# Reshaping a minibinder's interface with carbon monoxide dehydrogenase

The starting design was a helical minibinder of 88 residues, set against carbon monoxide dehydrogenase from Actinomycetes mainly through its first helix. All structures and binding effects described here were computed, and none was measured.

Target: MSASEIRVSRKIDAPASAVWNVLTDLDNAESVLSGVEKLERLDSTKYEVGTRWRETRVLFGKSSSEEMWVAEIDPEKRTVVKASSRGADYTTVFTLTPAGDGTTLTFHFSAEASGMGAISRVLMKVFGSFALKATTKMIRQDLDDIAAAAEKRTG

Starting binder: GGGMLLEDNYALADEYVAAGDPQFRALMDRVERFADNPRLRNRRNQRRVLAAIAREERRTRGEPDPVRRRFKQAVLAEMRREAEAALA

Predicted structure:
Amino acid sequence: MSASEIRVSRKIDAPASAVWNVLTDLDNAESVLSGVEKLERLDSTKYEVGTRWRETRVLFGKSSSEEMWVAEIDPEKRTVVKASSRGADYTTVFTLTPAGDGTTLTFHFSAEASGMGAISRVLMKVFGSFALKATTKMIRQDLDDIAAAAEKRTG
Amino acid sequence: GGGMLLEDNYALADEYVAAGDPQFRALMDRVERFADNPRLRNRRNQRRVLAAIAREERRTRGEPDPVRRRFKQAVLAEMRREAEAALA
């Protein structure tokens, strides 16, 4: 009944500053991330601890929205984004590490389901493996999109 | 971030179980209210919820789409387990 975790890495042929700028540019995230239908800033602050937005994606033919916020920032090295939905707490850690002249971006997603209700538990048991596969595919696409944007700015 | 696992589960349930079936959706809501509300978790309500699940299990045998039927049956089985465990 514990957490689900996904860890995916992508080597990006761009310096950490370029990757960071793409990663934290919420105003352009809608155009960079092909899997995002809509991104709505919930405040007008820049990318800083406490910055909040609503992100909408189409999943299995249905639009789903999540409110997210920045919990931690170590510029050009690490940032933590959190979300909460239906009694589950989600944490995403982005880590940027040097890789030659480029940068490895690691996406570590985890979910804690301590407040999950009965129907959420039911649906997790029936659909959970399919949902985990779909989330992993979406994360890989997001990393590819970030890489393409960061490499384009460098090239 | 990425899509949320619970939102994906609910989207899949809409696609394969609840879309076009307001009666099934109403049962899911009823099970949720019973299992997640301590004031409703008593033997009388448990028997009523289990009876509603049993009626839906019988109705689901008539679901013509075999993929939808299998998913509905799986959801009903897990809802029964939750309802049975709610007073433990």
């Amino acid at each position: 009944m514990s957490a689900s975790e996904i860890r995916v890495s992508r080597k990006i042929d761009a310096p950490a500053s370029a990757v960071w700028n793409v990663l934290t540019d919420l105003d352009n995230a809608e155009s960079v991330l092909s899997g995002v239908e809509k991104l709505e800033r919930l405040d007008s602050t820049k990318y800083e601890v406490g910055t909040r937005w609503r992100e909408t994606r189409v999943l299995f033919g249905k639009s789903s929205s999540e409110e997210m916020w920045v919990a931690e920032i170590d510029p050009e090295k690490r940032t933590v984004v959190k979300a909460s939905s239906r009694g589950a707490d989600y944490t995403t850690v982005f880590t940027l590490t040097p890789a030659g002249d480029g940068t490895t971006l690691t996406f570590h997603f985890s979910a804690e389901a301590s407040g999950m209700g009965a129907i959420s538990r039911v649906l997790m048991k029936v659909f959970g493996s399919f949902a985990l596969k779909a989330t992993t595919k979406m994360i890989r696409q997001d990393l590819d999109d970030i890489a393409a944007a960061a490499e384009k700015r460098t090239g | 971030g990425g899509g949320m696992l619970l939102e994906d589960n609910y989207a899949l349930a809409d696609e394969y179980v609840a879309a076009g079936d307001p009666q099934f959706r109403a049962l899911m809501d009823r099970v949720e209210r019973f299992a997640d509300n301590p004031r409703l978790r008593n033997r009388r309500n448990q028997r009523r919820v289990l009876a509603a699940i049993a009626r839906e299990e019988r109705r689901t045998r008539g679901e013509p789409d075999p993929v939808r039927r299998r998913f509905k049956q799986a959801v009903l089985a897990e809802m029964r387990r939750e309802a049975e465990a709610a007073l433990a």

Helix 1 lay between the target's L59 and F60 and a helical stretch carrying its L123, F127 and A131. Binder E7 and D14 formed salt bridges with target R86 and K62, respectively, while binder M4, in the preceding loop, rested against target E66. Helices 2 and 4 covered the adjoining target surface around I119, V122 and V126.

Each variant was compared with its parent, the best design up to that point.

## 1. N9D

The swap N9D was predicted to be harmless, with no gain to displace the parent. Aspartate lay against target L123 and F127 as asparagine had. The two side chains are similar in size and both polar, so probably neither offered much to these nonpolar neighbours.

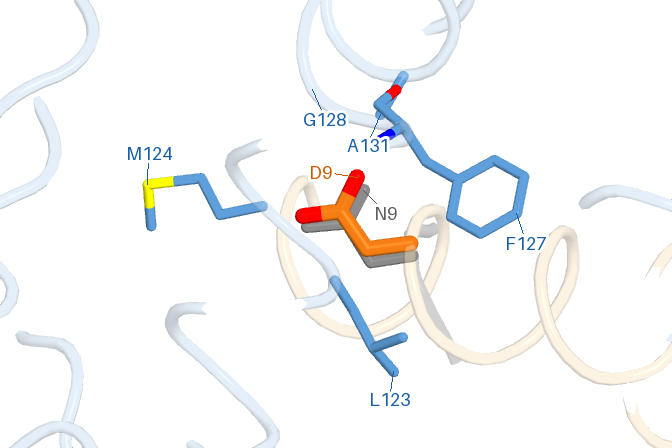
N9D beside target L123, M124 and F127, with the old side chain in gray, the new one in orange and target residues in blue. Dashes in these pictures mark polar contacts in a single prediction; the description keeps to bonds found in a majority of the models.

## 2. L6P, R81L, E82Y

Together, L6P, R81L and E82Y gave a large predicted loss and were dropped. Binder L6 had touched target R86, A88 and M116 and made a backbone hydrogen bond to Y90. The pose shifted, and proline met target F109 and T135 instead. Binder Y82 gave up the salt bridge to target R121, while position 81 had no lasting contact either way. Proline, with its constrained backbone and missing amide hydrogen, was a plausible cause, but it was not tried alone.

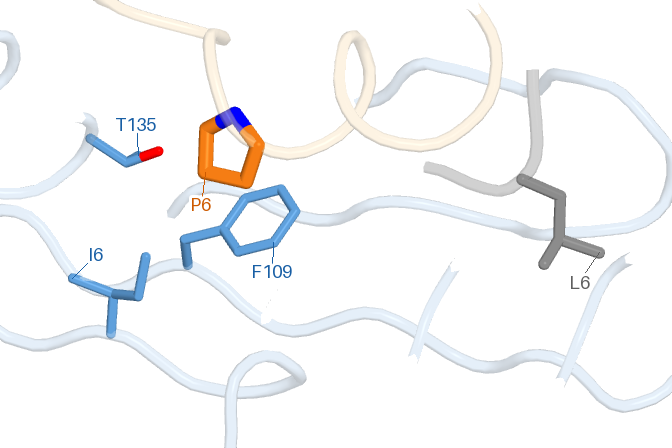
L6P with target I6, F109 and T135, the old binder overlaid on the new pose.

## 3. L5N, D8A, Y10D

The variant combining L5N, D8A and Y10D was level with the parent by the score, and the parent stayed. Binder N5 lost leucine's packing against target F109, A131 and L132, and A8 lost a hydrogen bond to target T135. Binder D10 exchanged tyrosine's packing and its hydrogen bond to target S120 for a salt bridge with R86. That bridge may have offset the losses, or the original contacts may have been worth little.

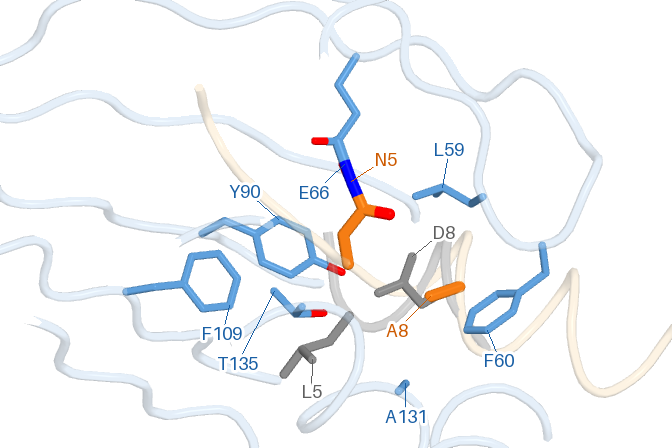
L5N and D8A among target L59, F60, Y90, F109, A131 and T135.

## 4. M4F

M4F was predicted to strengthen binding, and this variant became the parent. Methionine had reached only target E66. Phenylalanine kept that contact and added target E55, R57, L59, S64, S65, M68 and M138. The ring appeared to fill a pocket lined by hydrophobic residues and the carbon stems of charged ones, which the flexible methionine had left largely unused.

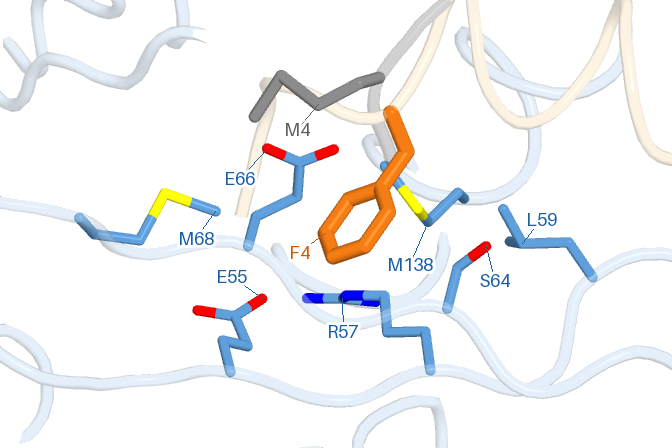
M4F with target E55, R57, L59, E66, M68 and M138.

## 5. N9V

A predicted gain came from N9V, which was carried forward alongside F4. Valine kept asparagine's contacts with target L123 and M124 and also reached F127. Since aspartate had made no difference here, the likely advantage was a nonpolar side chain facing a nonpolar patch. The gain came even though binder D8 lost its hydrogen bond to target T135.

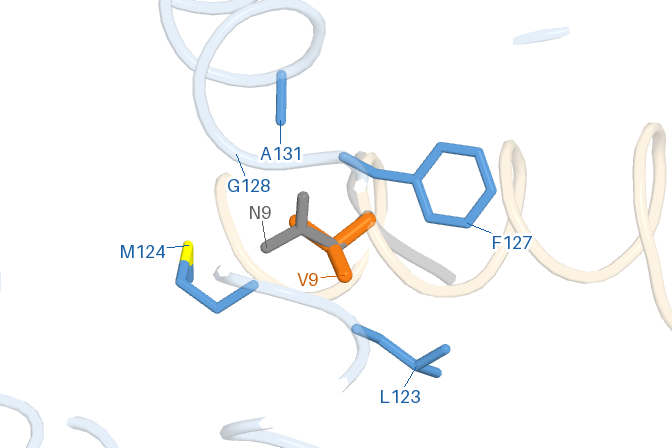
N9V next to target L123, M124 and F127.

## 6. D8Y, A19P, M79L

With D8Y, A19P and M79L, the design was superior by the score, and all three swaps entered the parent. Tyrosine retained aspartate's contacts with target L59, F60 and A131 and extended to A134 and T135. Binder P19 sat in a loop with no persistent target contact, and L79 kept target V122 while losing I119. An aromatic ring covering a mostly nonpolar surface was an attractive explanation, although the individual contributions could not be separated.

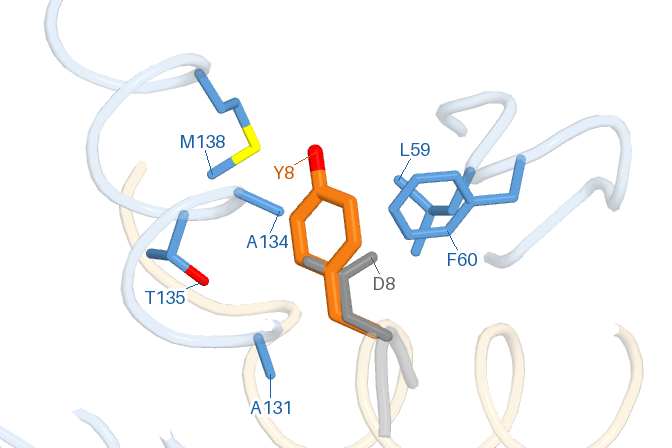
D8Y among target L59, F60, A131, A134 and T135.

## 7. Y8M, Y10L, A11E

The combination of Y8M, Y10L and A11E was predicted to weaken binding and was not kept. Binder M8 preserved tyrosine's partners and added target M138, and E11 settled against target K62. Binder L10, however, held only target R86, losing I119, L123 and the hydrogen bond to S120. The contacts pointed toward position 10, but only tentatively, because variant 3 had replaced that tyrosine at no net cost.

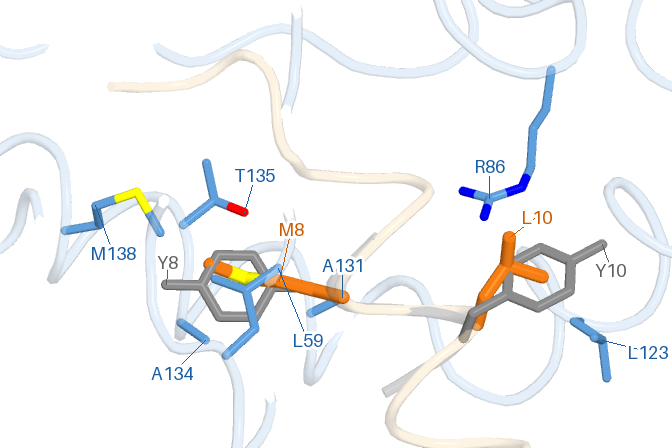
Y8M and Y10L with target L59, R86, L123, T135 and M138.

## 8. L6Q, A13D, E82W

L6Q, A13D and E82W made a variant far inferior by the score, and it was discarded. The binder could not be placed reliably, so its new contacts were unknown. In the parent, L6 had touched target M116 and M124, A13 had faced target L123 and F127, and E82 had paired with target R121. Putting polar groups into two hydrophobic sites while removing a salt bridge could plausibly have undone the interface.

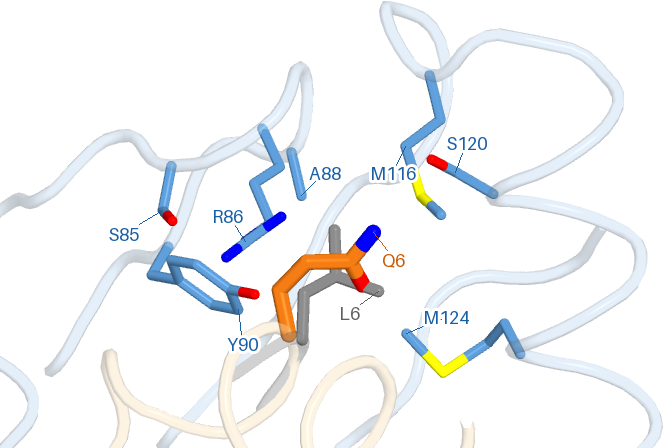
L6Q shown with target R86, A88, Y90, M116 and M124.

## 9. M28L

M28L left predicted binding essentially unchanged, so the parent kept methionine. On helix 2, that residue had only grazed target I119 and L123. Leucine sat more firmly against I119, but binder Y10 lost its own contact with that target residue, perhaps making it an even trade.

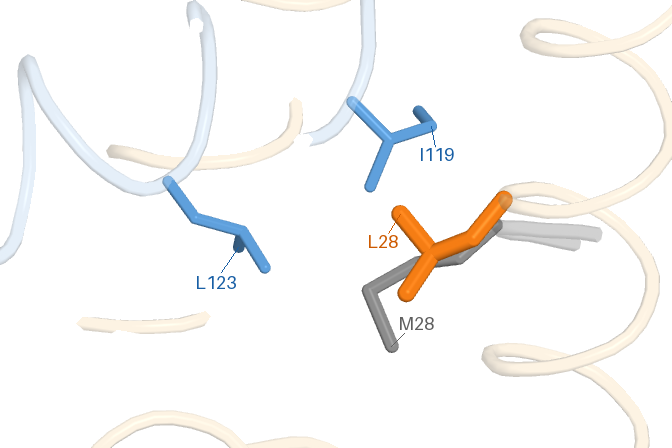
M28L beside target I119 and L123.

## 10. Y8V, V9N, A83V

Introducing Y8V, V9N and A83V was predicted to be harmful, and the parent stood. The shorter V8 still touched target L59 and A131 but fell short of F60, A134 and T135. Binder N9 returned a polar amide to target L123 and M124, and position 83 stayed off the interface. Reversing the helpful N9V swap probably cost something, as may the reduced coverage at position 8.

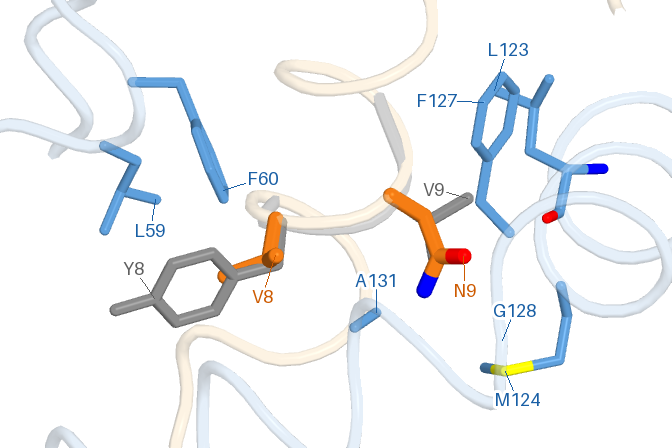
Y8V and V9N among target L59, F60, L123, M124 and A131.

## 11. L6H

On its own, L6H produced a large predicted loss and was rejected. Histidine kept leucine's contacts with target R86, A88, M116 and M124 and the backbone hydrogen bond to Y90, and even added another hydrogen bond to Y90. Binder Y10 lost some packing against target I119 and S120, but the contacts did not explain so steep a fall. Burying a polar ring beside two methionines may have been costly, which would also fit the glutamine variant.

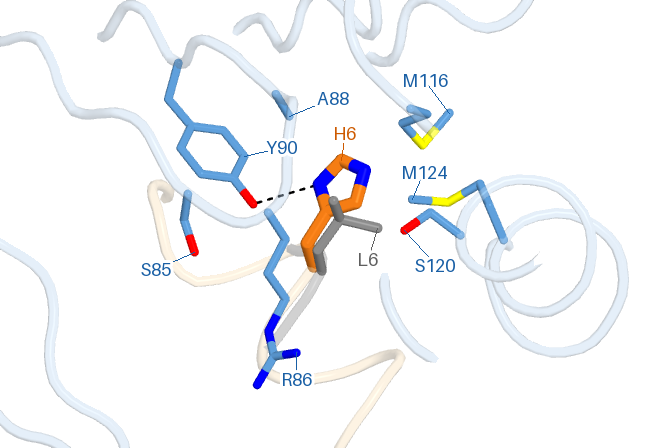
L6H with target R86, A88, Y90, M116 and M124.

## 12. L5R

The L5R variant was inferior by the score, so leucine remained. It had nestled among target Y90, F109, M124, A131 and L132, whereas arginine lay against E66 and Y90. Binder F4 moved toward the vacated site, gaining target F109, M124 and A131 but losing E55, R57 and L59. Asparagine had been tolerated at position 5 in variant 3, before F4 was present, so the trouble may have been arginine's bulk and charge or its disturbance of F4.

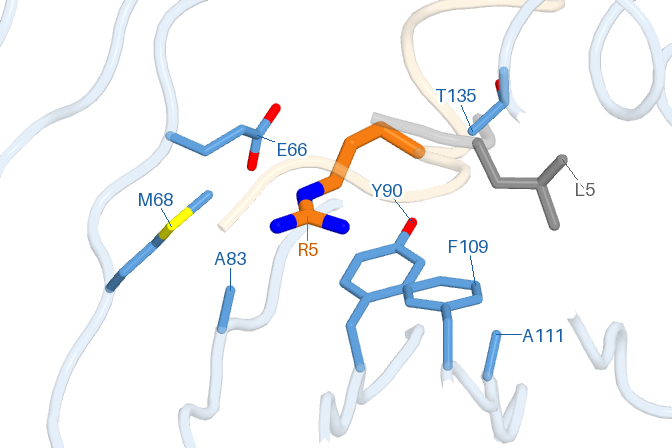
L5R near target E66, M68, Y90 and F109.

## 13. F4K, A35L, E78L

F4K, A35L and E78L together were predicted to weaken binding greatly, and none was retained. Lysine formed a salt bridge with target E66 and hydrogen bonds to the backbone of E55 and S64, but lost the ring's contacts with S65 and M68. Binder L35 leaned on target A118, and L78 kept glutamate's neighbours, target V122 and K125. The new polar bonds probably could not repay the loss of aromatic packing, though the other swaps may have contributed.

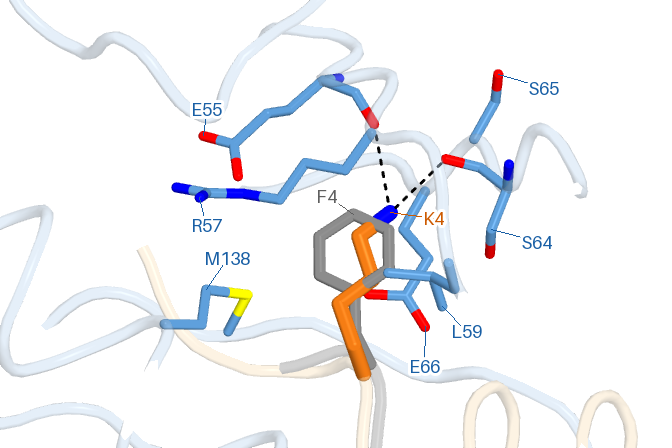
F4K among target E55, R57, L59, S64, E66 and M138.

## 14. D14L

D14L brought a predicted loss and was set aside. Aspartate had formed a salt bridge with target K62, while leucine found no stable partner. With no other contacts changing, this was fairly direct evidence that the charge pair mattered in the model.

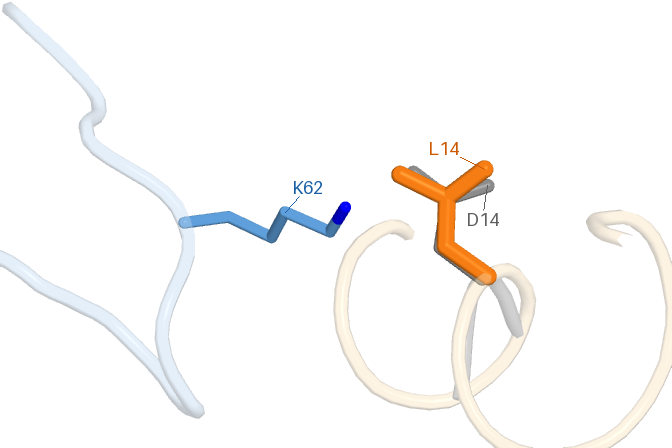
D14L beside target K62.

## 15. G2E, F4K, E7I

The swaps G2E, F4K and E7I were predicted to be very harmful in combination, leaving the parent in place. Binder E2 touched target F107 and I139 but came close to the like charges of E55 and D142. Binder K4 paired with target E66, yet sat near the positive R57 and lost most of the ring's packing. Binder I7 gave up the salt bridge to target R86 and the hydrogen bond to S85. Any of these could have hurt, although both variants containing F4K fell sharply.

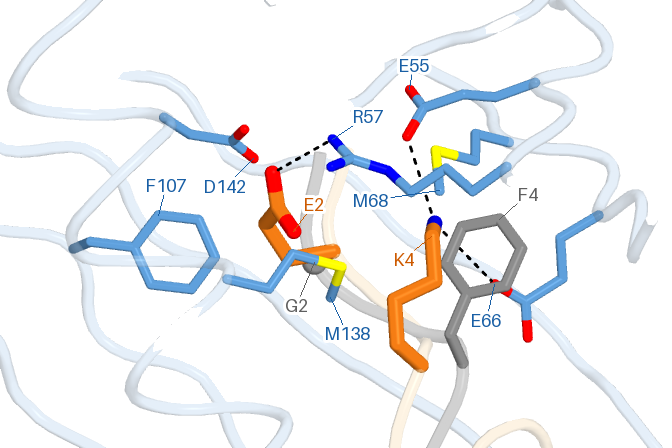
F4K and G2E with target E55, R57, E66, F107, M138 and D142.

## The resulting design

The best design was variant 6, carrying M4F, D8Y, N9V, A19P and M79L. It was far superior to the start by the score, and its interface was predicted with confidence.

Final binder: GGGFLLEYVYALADEYVAPGDPQFRALMDRVERFADNPRLRNRRNQRRVLAAIAREERRTRGEPDPVRRRFKQAVLAELRREAEAALA

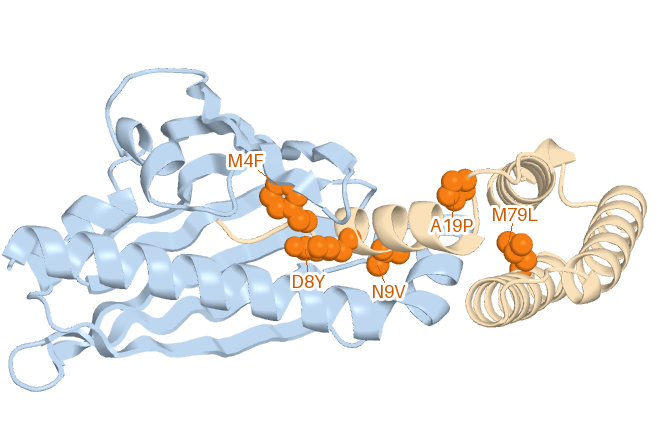
The whole final complex, with the target in pale blue, the binder in pale orange and side chains that differ from the start as orange spheres.

## What this target wants from a binder

The predictions favored a largely hydrophobic face on helix 1 and the loop before it. Single swaps supported phenylalanine at position 4, in the pocket by target L59, M68 and M138, and valine at position 9, against target L123 and M124. They also favored leucine at position 5, by target F109, and especially at position 6, where every variant with a replacement fell sharply. Tyrosines at positions 8 and 10 belonged to the best design but were only examined alongside other swaps.

Around that face, the predictions favored an acidic residue at position 14 for target K62. Salt bridges from binder E7 to target R86 and from binder E82 to target R121 also looked worth keeping, on less direct evidence. Helices 2 and 4 supplied further packing against target I119, V122 and V126.

The changes to avoid, by these predictions, were histidine at position 6, arginine at 5 and leucine in place of the acid at 14. Lysine at 4 and proline or glutamine at 6 were also suspect. Extra hydrogen bonds did not rescue variants that had replaced a well-fitted hydrophobic side chain at position 4 or 6.